# A nanobody against the VPS9 domain of Ras and Rab interactor 2

An aspartate marks this site on the VPS9 domain of human Ras and Rab interactor 2. It sits beside a largely nonpolar helical surface, and the starting nanobody reached it with CDR1, CDR2 and the framework. All structures and binding outcomes here are predictions, with no measured affinities to support them.

Target: DGSWKQLKENLQLVRQRNPQELGVFAPTPDFVDVEKIKVKFMTMQKMYSPEKKVMLLLRVCKLIYTVMENNSGRMYGADDFLPVLTYVIAQCDMLELDTEIEYMMELLDPSLLHGEGGYYLTSAYGALSLIKNFQEEQAA

Starting nanobody: EVQLVESGGGLVQPGRSLTLSCAASGFTVSDFLVGWYRQAPGKQRELVAAIISNVPVYADSVKGRFTISRDNAKNSIYLQMNSLRPEDTALYYCAAPSPYLPDGYWGQGTQVTVSS

Predicted starting complex, target first:
Amino acid sequence: DGSWKQLKENLQLVRQRNPQELGVFAPTPDFVDVEKIKVKFMTMQKMYSPEKKVMLLLRVCKLIYTVMENNSGRMYGADDFLPVLTYVIAQCDMLELDTEIEYMMELLDPSLLHGEGGYYLTSAYGALSLIKNFQEEQAA
Amino acid sequence: EVQLVESGGGLVQPGRSLTLSCAASGFTVSDFLVGWYRQAPGKQRELVAAIISNVPVYADSVKGRFTISRDNAKNSIYLQMNSLRPEDTALYYCAAPSPYLPDGYWGQGTQVTVSS
Repeated sequence: DGSWKQLKENLQLVRQRNPQELGVFAPTPDFVDVEKIKVKFMTMQKMYSPEKKVMLLLRVCKLIYTVMENNSGRMYGADDFLPVLTYVIAQCDMLELDTEIEYMMELLDPSLLHGEGGYYLTSAYGALSLIKNFQEEQAA
Repeated sequence: EVQLVESGGGLVQPGRSLTLSCAASGFTVSDFLVGWYRQAPGKQRELVAAIISNVPVYADSVKGRFTISRDNAKNSIYLQMNSLRPEDTALYYCAAPSPYLPDGYWGQGTQVTVSS
């Protein structure tokens, strides 16, 4: 449909950008790690439970943090993480992930939004929002 | 010591506006996802709005009416609440959920009451 066409186009635009243009200043997962992440997102599609889907999302996000920190010797925060997550999502090139994140946001037990589940799920929603609203350049 | 201090709550008539403020100390707001949660009597605490790396996320019930923003220089976040409704009545918490802590960091809350 029209919304998925726009998301597909925006994914390609983001995939073509230099990571630094996306605000990435931390190490990113390599091709092999991205493929493993994509498999986890594909597995997520087969699940019913929003809680089980969030558990897979947590595993993906923790892998990303591990890559960022192990290769640099530096600790990174949310402003470093979101660009890397956005980059990884774009490299996975999965339209269906938008549906999965929306599903989790709608159906997850609100009590799980207080801690790390809330951090990672809200971050993933934010990353998809960046992609959906992506413009080739940002005017001041 | 980590602190999140909310302000700006109060009693207002339906349709009016309020701005909530949250000053953070002991951590840097740009390192965290920070946001606003609310809890009405007898209900669970729910997300209202959050911001990460200047990207806002909103609950459906407040989209178009509320705006979250962040000021890194003041280490603060804000919630502009327009077109307030009685169902927005709640204790509003500033919070920073954490990838490292089970519960994250939470403020004491500021009461917003929307009533004629």

Numbering is sequential along each chain, not by an antibody scheme. The aspartate, target Asp79, formed hydrogen bonds with the backbone of binder Ser30 and Ser53, and a salt bridge with binder Arg70. Each trial altered the parent sequence, meaning the best nanobody so far, and substitutions were carried forward only where stated.

## Trial 1: Ser53Ala

Ser53 in CDR2 lay against target Asp79 and Leu82. Changing it to alanine left the prediction essentially level. Both contacts and the backbone hydrogen bond survived, suggesting that the hydroxyl contributed little.

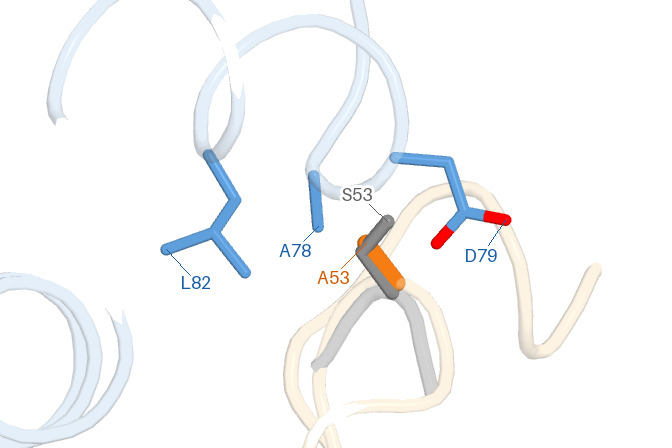
Ser53Ala, with the old side chain gray, the new one orange, and target Ala78, Asp79 and Leu82 blue. Here and below, any dashes link polar atoms that lie close in one sampled model; a bond that most other predictions lack is treated as absent in the text.

## Trial 2: Pro99Tyr and Asp103Leu

In CDR3, Pro99 rested against target Tyr119 and Tyr120, while Asp103 grazed His114. The pair came out behind in the prediction. Tyr99 added contact with target Tyr65 and hydrogen bonds to Tyr76 and Tyr120, and Leu103 stayed peripheral. However, binder Ile52 lost target Ser123 and binder Pro97 lost Tyr119, so fitting the ring may have disturbed other packing.

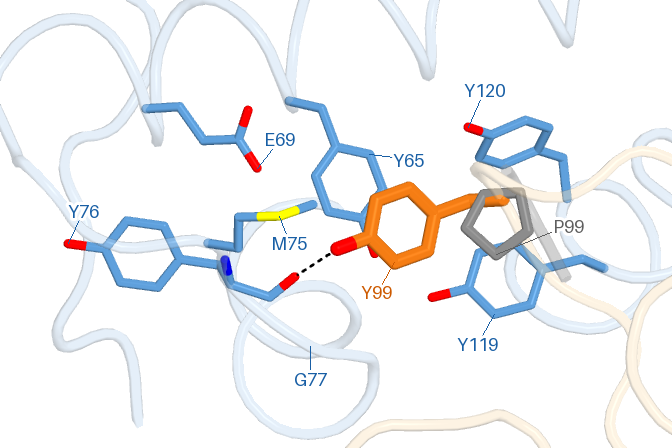
Pro99Tyr among target Tyr65, Tyr76, Tyr119 and Tyr120.

## Trial 3: Pro97Thr

Pro97 in CDR3 touched target Gly115 and Tyr119. The predicted effect of threonine was positive, and it entered the parent sequence. Thr97 itself only brushed the target, but binder Tyr37, Pro99 and Pro102 gained contacts with His114, Tyr65 and Glu116, respectively. Removing proline's constraint perhaps let the loop settle.

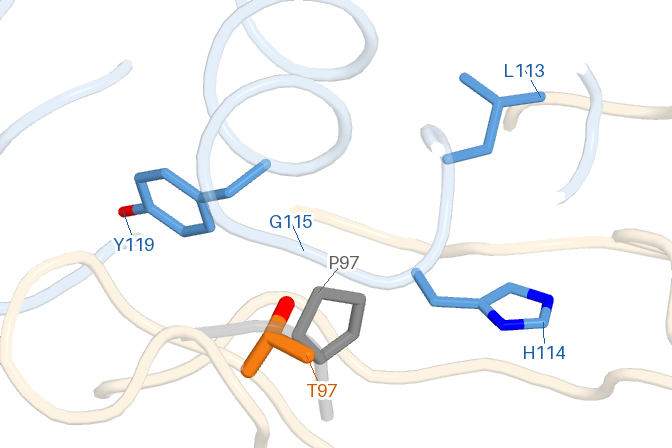
Pro97Thr near target His114, Gly115 and Tyr119.

## Trial 4: Ile52Val and Val57Ile

Within CDR2, Ile52 contacted target Ala78, Tyr119 and Ser123, and Val57 contacted Thr122 and Tyr125. The prediction hardly moved. Val52 met target Ala78 and Leu82, while Ile57 also reached Gly126, which binder Val55 lost. These exchanges may have cancelled out.

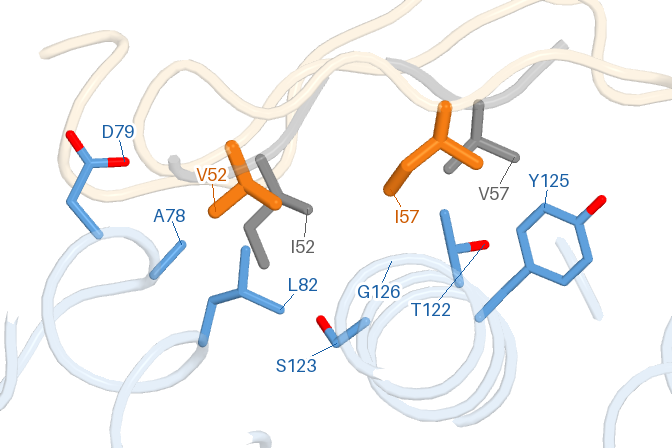
Ile52Val and Val57Ile with target Ala78, Leu82, Tyr125 and Gly126.

## Trial 5: Val57Ile

Here Val57, lying over target Thr122 and Tyr125, was lengthened alone. The predicted effect was neutral. Isoleucine traded Thr122 for Gly126, apparently shifting the packing without improving it.

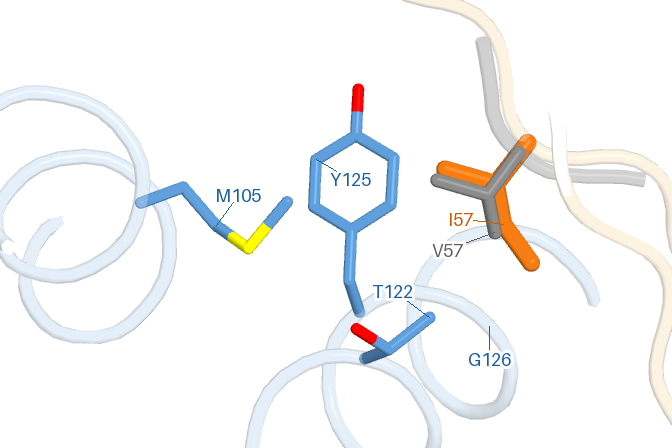
Val57Ile beside target Thr122, Tyr125 and Gly126.

## Trial 6: Ser53Ala

Ser53, still against target Asp79 and Leu82, became alanine with Thr97 now present. This variant drew level with the parent sequence in the prediction. Alanine kept the same contacts, as expected when the hydrogen bond comes from the backbone.

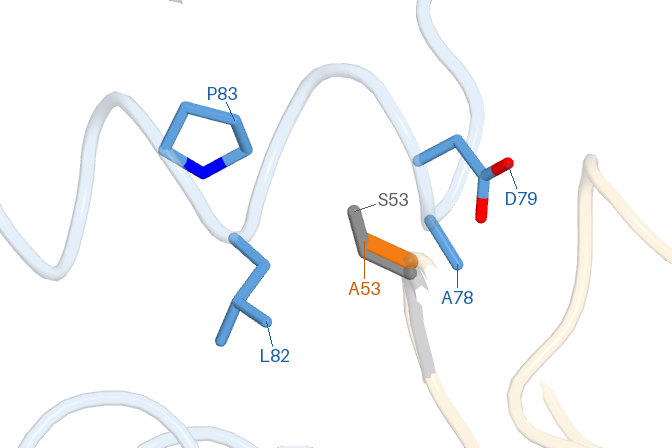
Ser53Ala beside target Asp79, Leu82 and Pro83.

## Trial 7: Pro99Val

Pro99 now sat among target Tyr65, Tyr119 and Tyr120. Valine made no appreciable difference to the prediction. It lost Tyr119 but held the other two rings, so a compact nonpolar replacement seemed tolerable in this background.

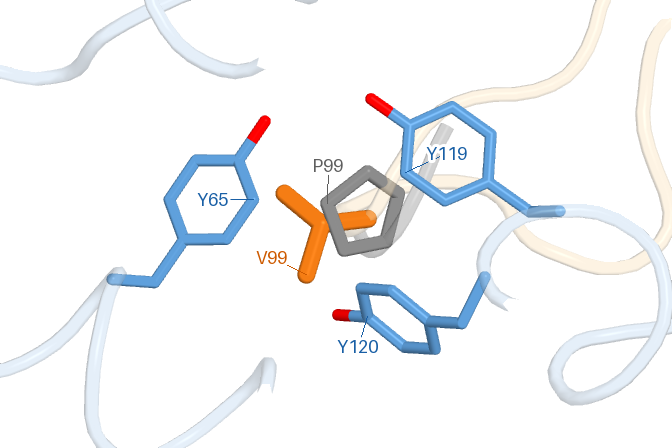
Pro99Val with target Tyr65, Tyr119 and Tyr120.

## Trial 8: Ile52Val and Ser53Ala

Ile52 touched target Ala78, Tyr119 and Ser123, and its neighbour Ser53 touched Asp79 and Leu82. Trimming both came out slightly ahead in the prediction, and both substitutions were kept. Val52 lay against target Ala78 and Leu82, and Ala53 preserved serine's contacts. Since alanine alone had been neutral, the small gain plausibly came from valine or from the combination.

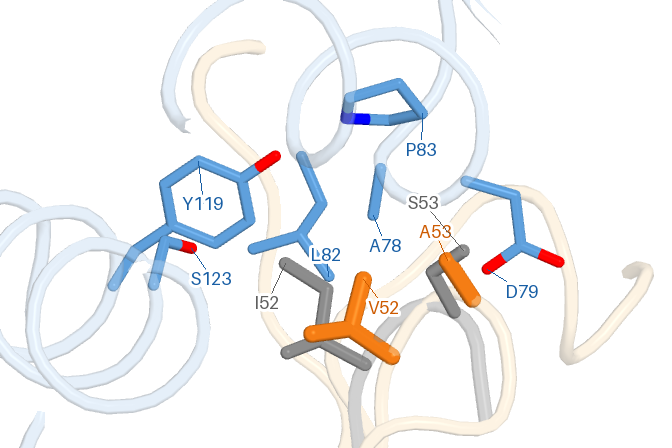
Ile52Val and Ser53Ala near target Ala78, Asp79 and Leu82.

## Trial 9: Asp31Thr and Val52His

Asp31 in CDR1 shared a backbone hydrogen bond with target Ala78, and Val52 touched Ala78 and Leu82. The predicted effect was strongly negative. Thr31 kept its bond, while His52 added one to the Ala78 backbone and reached target Ser123. Burying a larger, polar ring may have cost more than it returned, although neither substitution was tested alone.

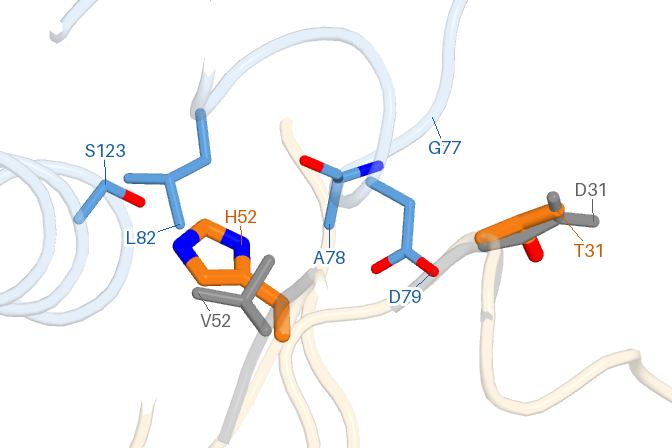
Val52His and Asp31Thr with target Ala78, Leu82 and Ser123.

## Trial 10: Val57Ile

Val57, against target Thr122 and Tyr125, became isoleucine in the presence of Val52 and Ala53. It probably came out behind in the prediction. Ile57 kept both contacts and added target Gly126, which offers no clear explanation.

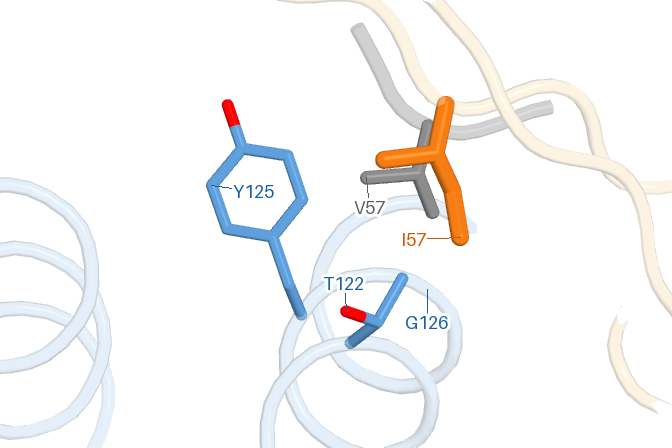
Val57Ile against target Thr122, Tyr125 and Gly126.

## Trial 11: Pro56His

Pro56 in CDR2 only skimmed target Ser129. Histidine came out far behind in the prediction. It was just as peripheral, but binder Ser30 lost its bond to target Asp79, and Ala53 lost contact with Leu82. The proline likely supported the loop shape that positioned other residues.

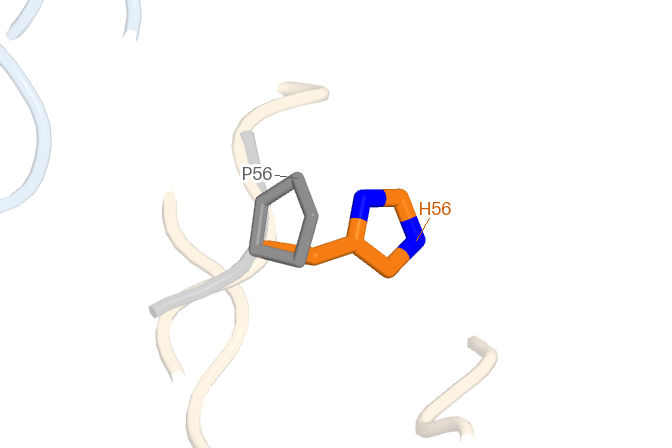
Pro56His, with no target residue close enough to be drawn.

## Trial 12: Thr97Leu and Tyr100Arg

In CDR3, Thr97 lightly touched target His114 and Tyr119, while Tyr100 hydrogen-bonded to Glu69 and leaned on Met75. Together the substitutions came out ahead in the prediction and joined the parent sequence. Leu97 nestled against target His114, Gly118 and Tyr119, and Arg100 formed a salt bridge with Glu69 while retaining Met75. Binder Tyr37 also engaged target Leu113 and His114. Fuller packing, charge pairing or both could account for the gain.

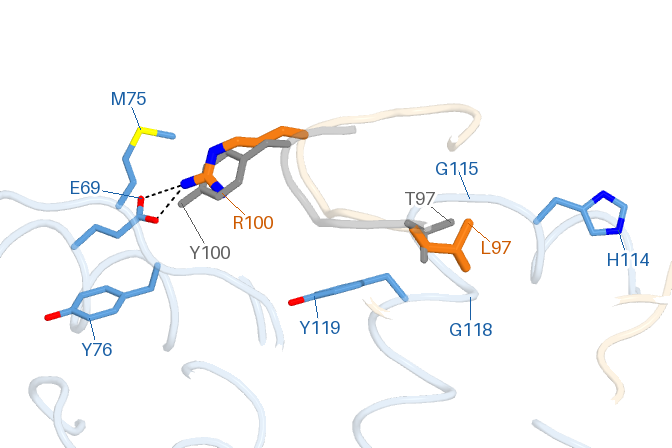
Tyr100Arg and Thr97Leu with target Glu69, Met75, His114 and Tyr119.

## Trial 13: Leu33Tyr and Val52His

Leu33 in CDR1 contacted target Tyr119 and Thr122, and Val52 contacted Ala78 and Leu82. Introducing both rings had a large negative predicted effect. Both reached target Ser123, Tyr33 with a hydrogen bond, but binder Leu97 lost His114 and Gly118, and Ser30 lost its Asp79 bond. Crowding seems likely, and His52 was a suspect shared with trial 9.

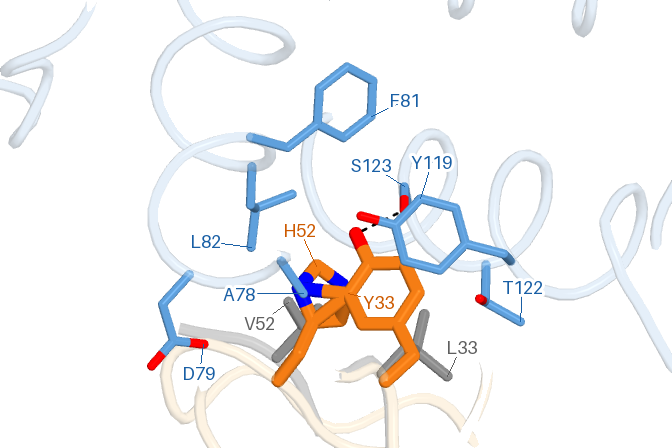
Leu33Tyr and Val52His near target Ala78, Leu82, Tyr119 and Ser123.

## Trial 14: Ala53Glu

Ala53 sat directly against target Asp79 and Leu82. With glutamate, the design fell far behind in the prediction. The contacts persisted, but the new carboxylate lay close to that of Asp79, making repulsion the likely cause.

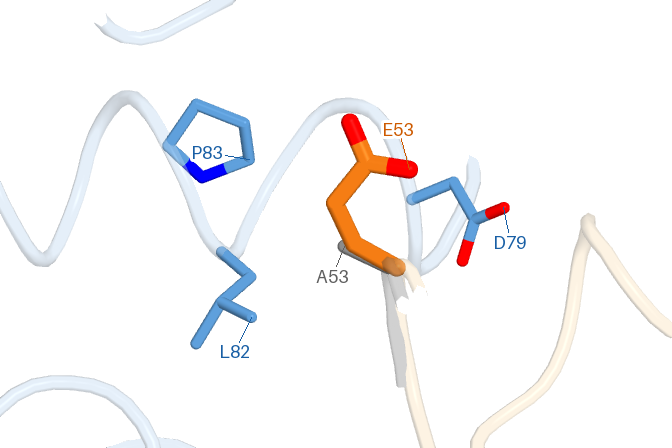
Ala53Glu beside target Asp79, Leu82 and Pro83.

## Trial 15: Ser30Glu and Val55Lys

Ser30 in CDR1 bonded to the backbone of target Asp79, and Val55 in CDR2 covered Leu82, Gly126 and Leu130. The predicted effect was sharply negative. Glu30 made no stable contact, Lys55 retained only Leu130, and binder Asp31 lost its bond to target Ala78. Either an acid near Asp79 or a charge on the nonpolar patch could have been responsible.

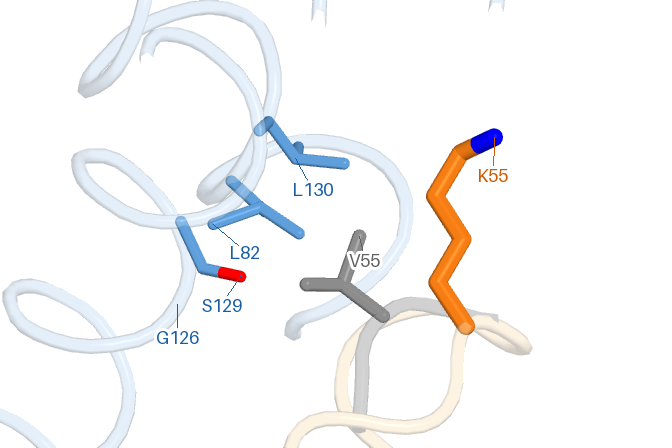
Val55Lys with target Leu82, Gly126 and Leu130.

## Trial 16: Asp31Ser and Phe32Val

Asp31 bonded to the backbone of target Ala78, which Phe32 only grazed. This CDR1 pair left the prediction about unchanged. Ser31 kept the bond and Val32 remained marginal, suggesting that the interface relied little on either original side chain.

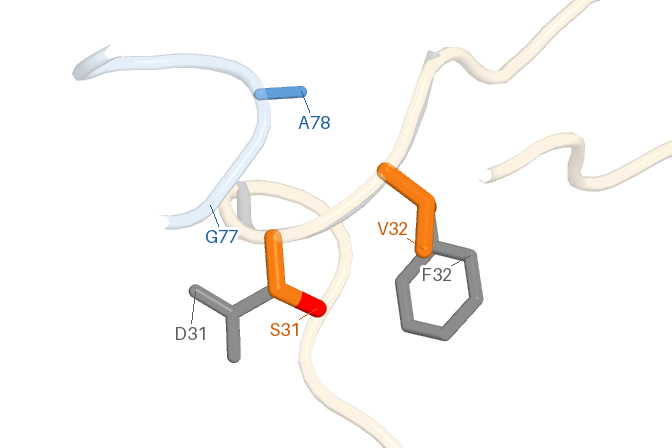
Asp31Ser and Phe32Val near target Gly77 and Ala78.

## Trial 17: Leu97Val and Pro99Val

Leu97 spanned target His114, Gly118 and Tyr119, while Pro99 met Tyr65, Tyr119 and Tyr120. The two valines came out far behind in the prediction. Val97 reached only Tyr119, and Val99 lost that ring. Pro99Val had been neutral earlier, which points toward the shortening at position 97, though the background differed.

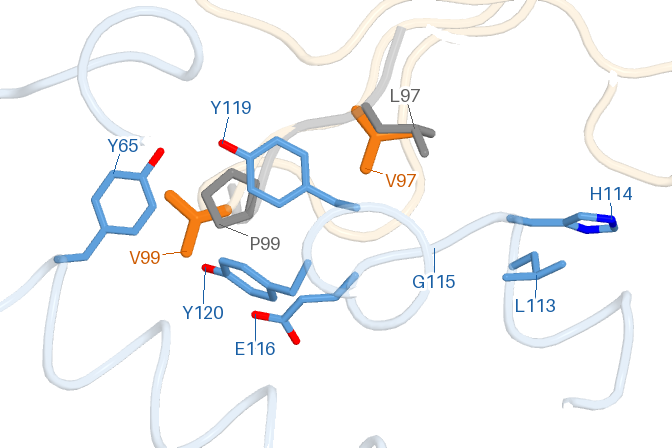
Pro99Val and Leu97Val with target Tyr65, His114, Tyr119 and Tyr120.

## Trial 18: Ser98Leu and Arg100Tyr

Ser98 in CDR3 scarcely met target Tyr119, and Arg100 paired with Glu69 and touched Met75. The net predicted effect was negligible. Leu98 contacted target Gly77 and Tyr119, while Tyr100 hydrogen-bonded to Glu69 and the Tyr76 backbone. These gains may have offset losing the salt bridge and binder Ser30's bond to Asp79.

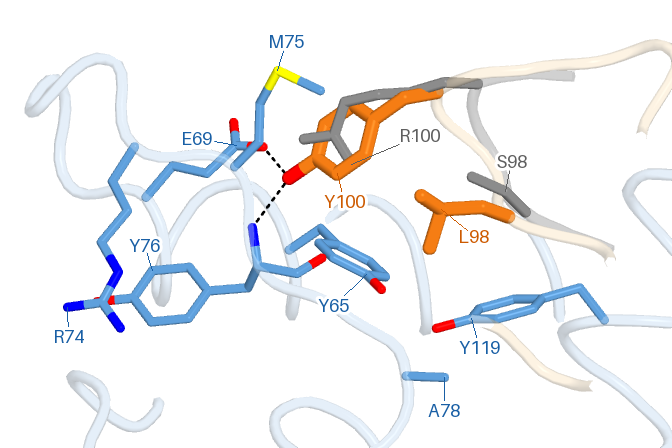
Arg100Tyr and Ser98Leu among target Glu69, Met75, Tyr76 and Tyr119.

## What this target wants from a binder

The best design came from trial 12. It carried Ile52Val, Ser53Ala, Pro97Leu and Tyr100Arg, and came out far ahead of the start in the prediction, with a confidently modelled interface.

Final nanobody: EVQLVESGGGLVQPGRSLTLSCAASGFTVSDFLVGWYRQAPGKQRELVAAIVANVPVYADSVKGRFTISRDNAKNSIYLQMNSLRPEDTALYYCAALSPRLPDGYWGQGTQVTVSS

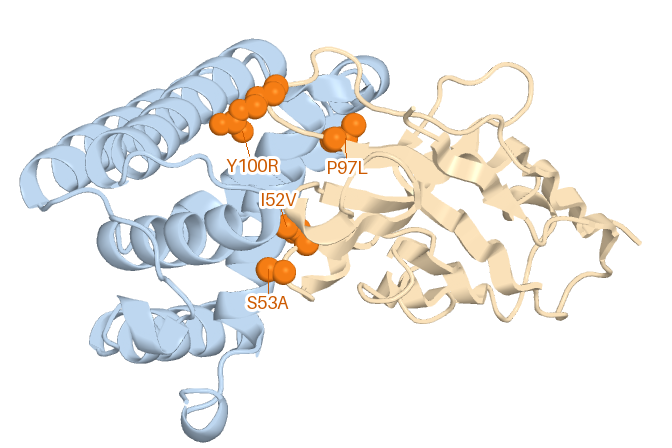
The final complex, with the target pale blue, the binder pale orange and side chains that differ from the start as orange spheres.

Around target Ala78 and Asp79, the predictions favor backbone hydrogen bonds from binder positions 30, 31 and 53, alongside the Arg70 salt bridge. Across the adjoining helices they favor compact binder side chains: alanine or serine at 53, valine at 52, 55 and 57, and leucine at 33, with Pro56 apparently shaping CDR2.

In CDR3, they favor leucine at 97 to reach target His114, Gly118 and Tyr119, proline at 99 among the tyrosines, and a partner for target Glu69 at 100, either arginine or, alongside Leu98, tyrosine. Binder framework residues Tyr37, Arg45 and Trp106 complete the packing around His114.

The predictions argue against an acid at 53 or histidine at 56. Less directly, because these came in pairs, they also disfavor rings at 33, 52 and 99, glutamate at 30, lysine at 55 and valine at 97.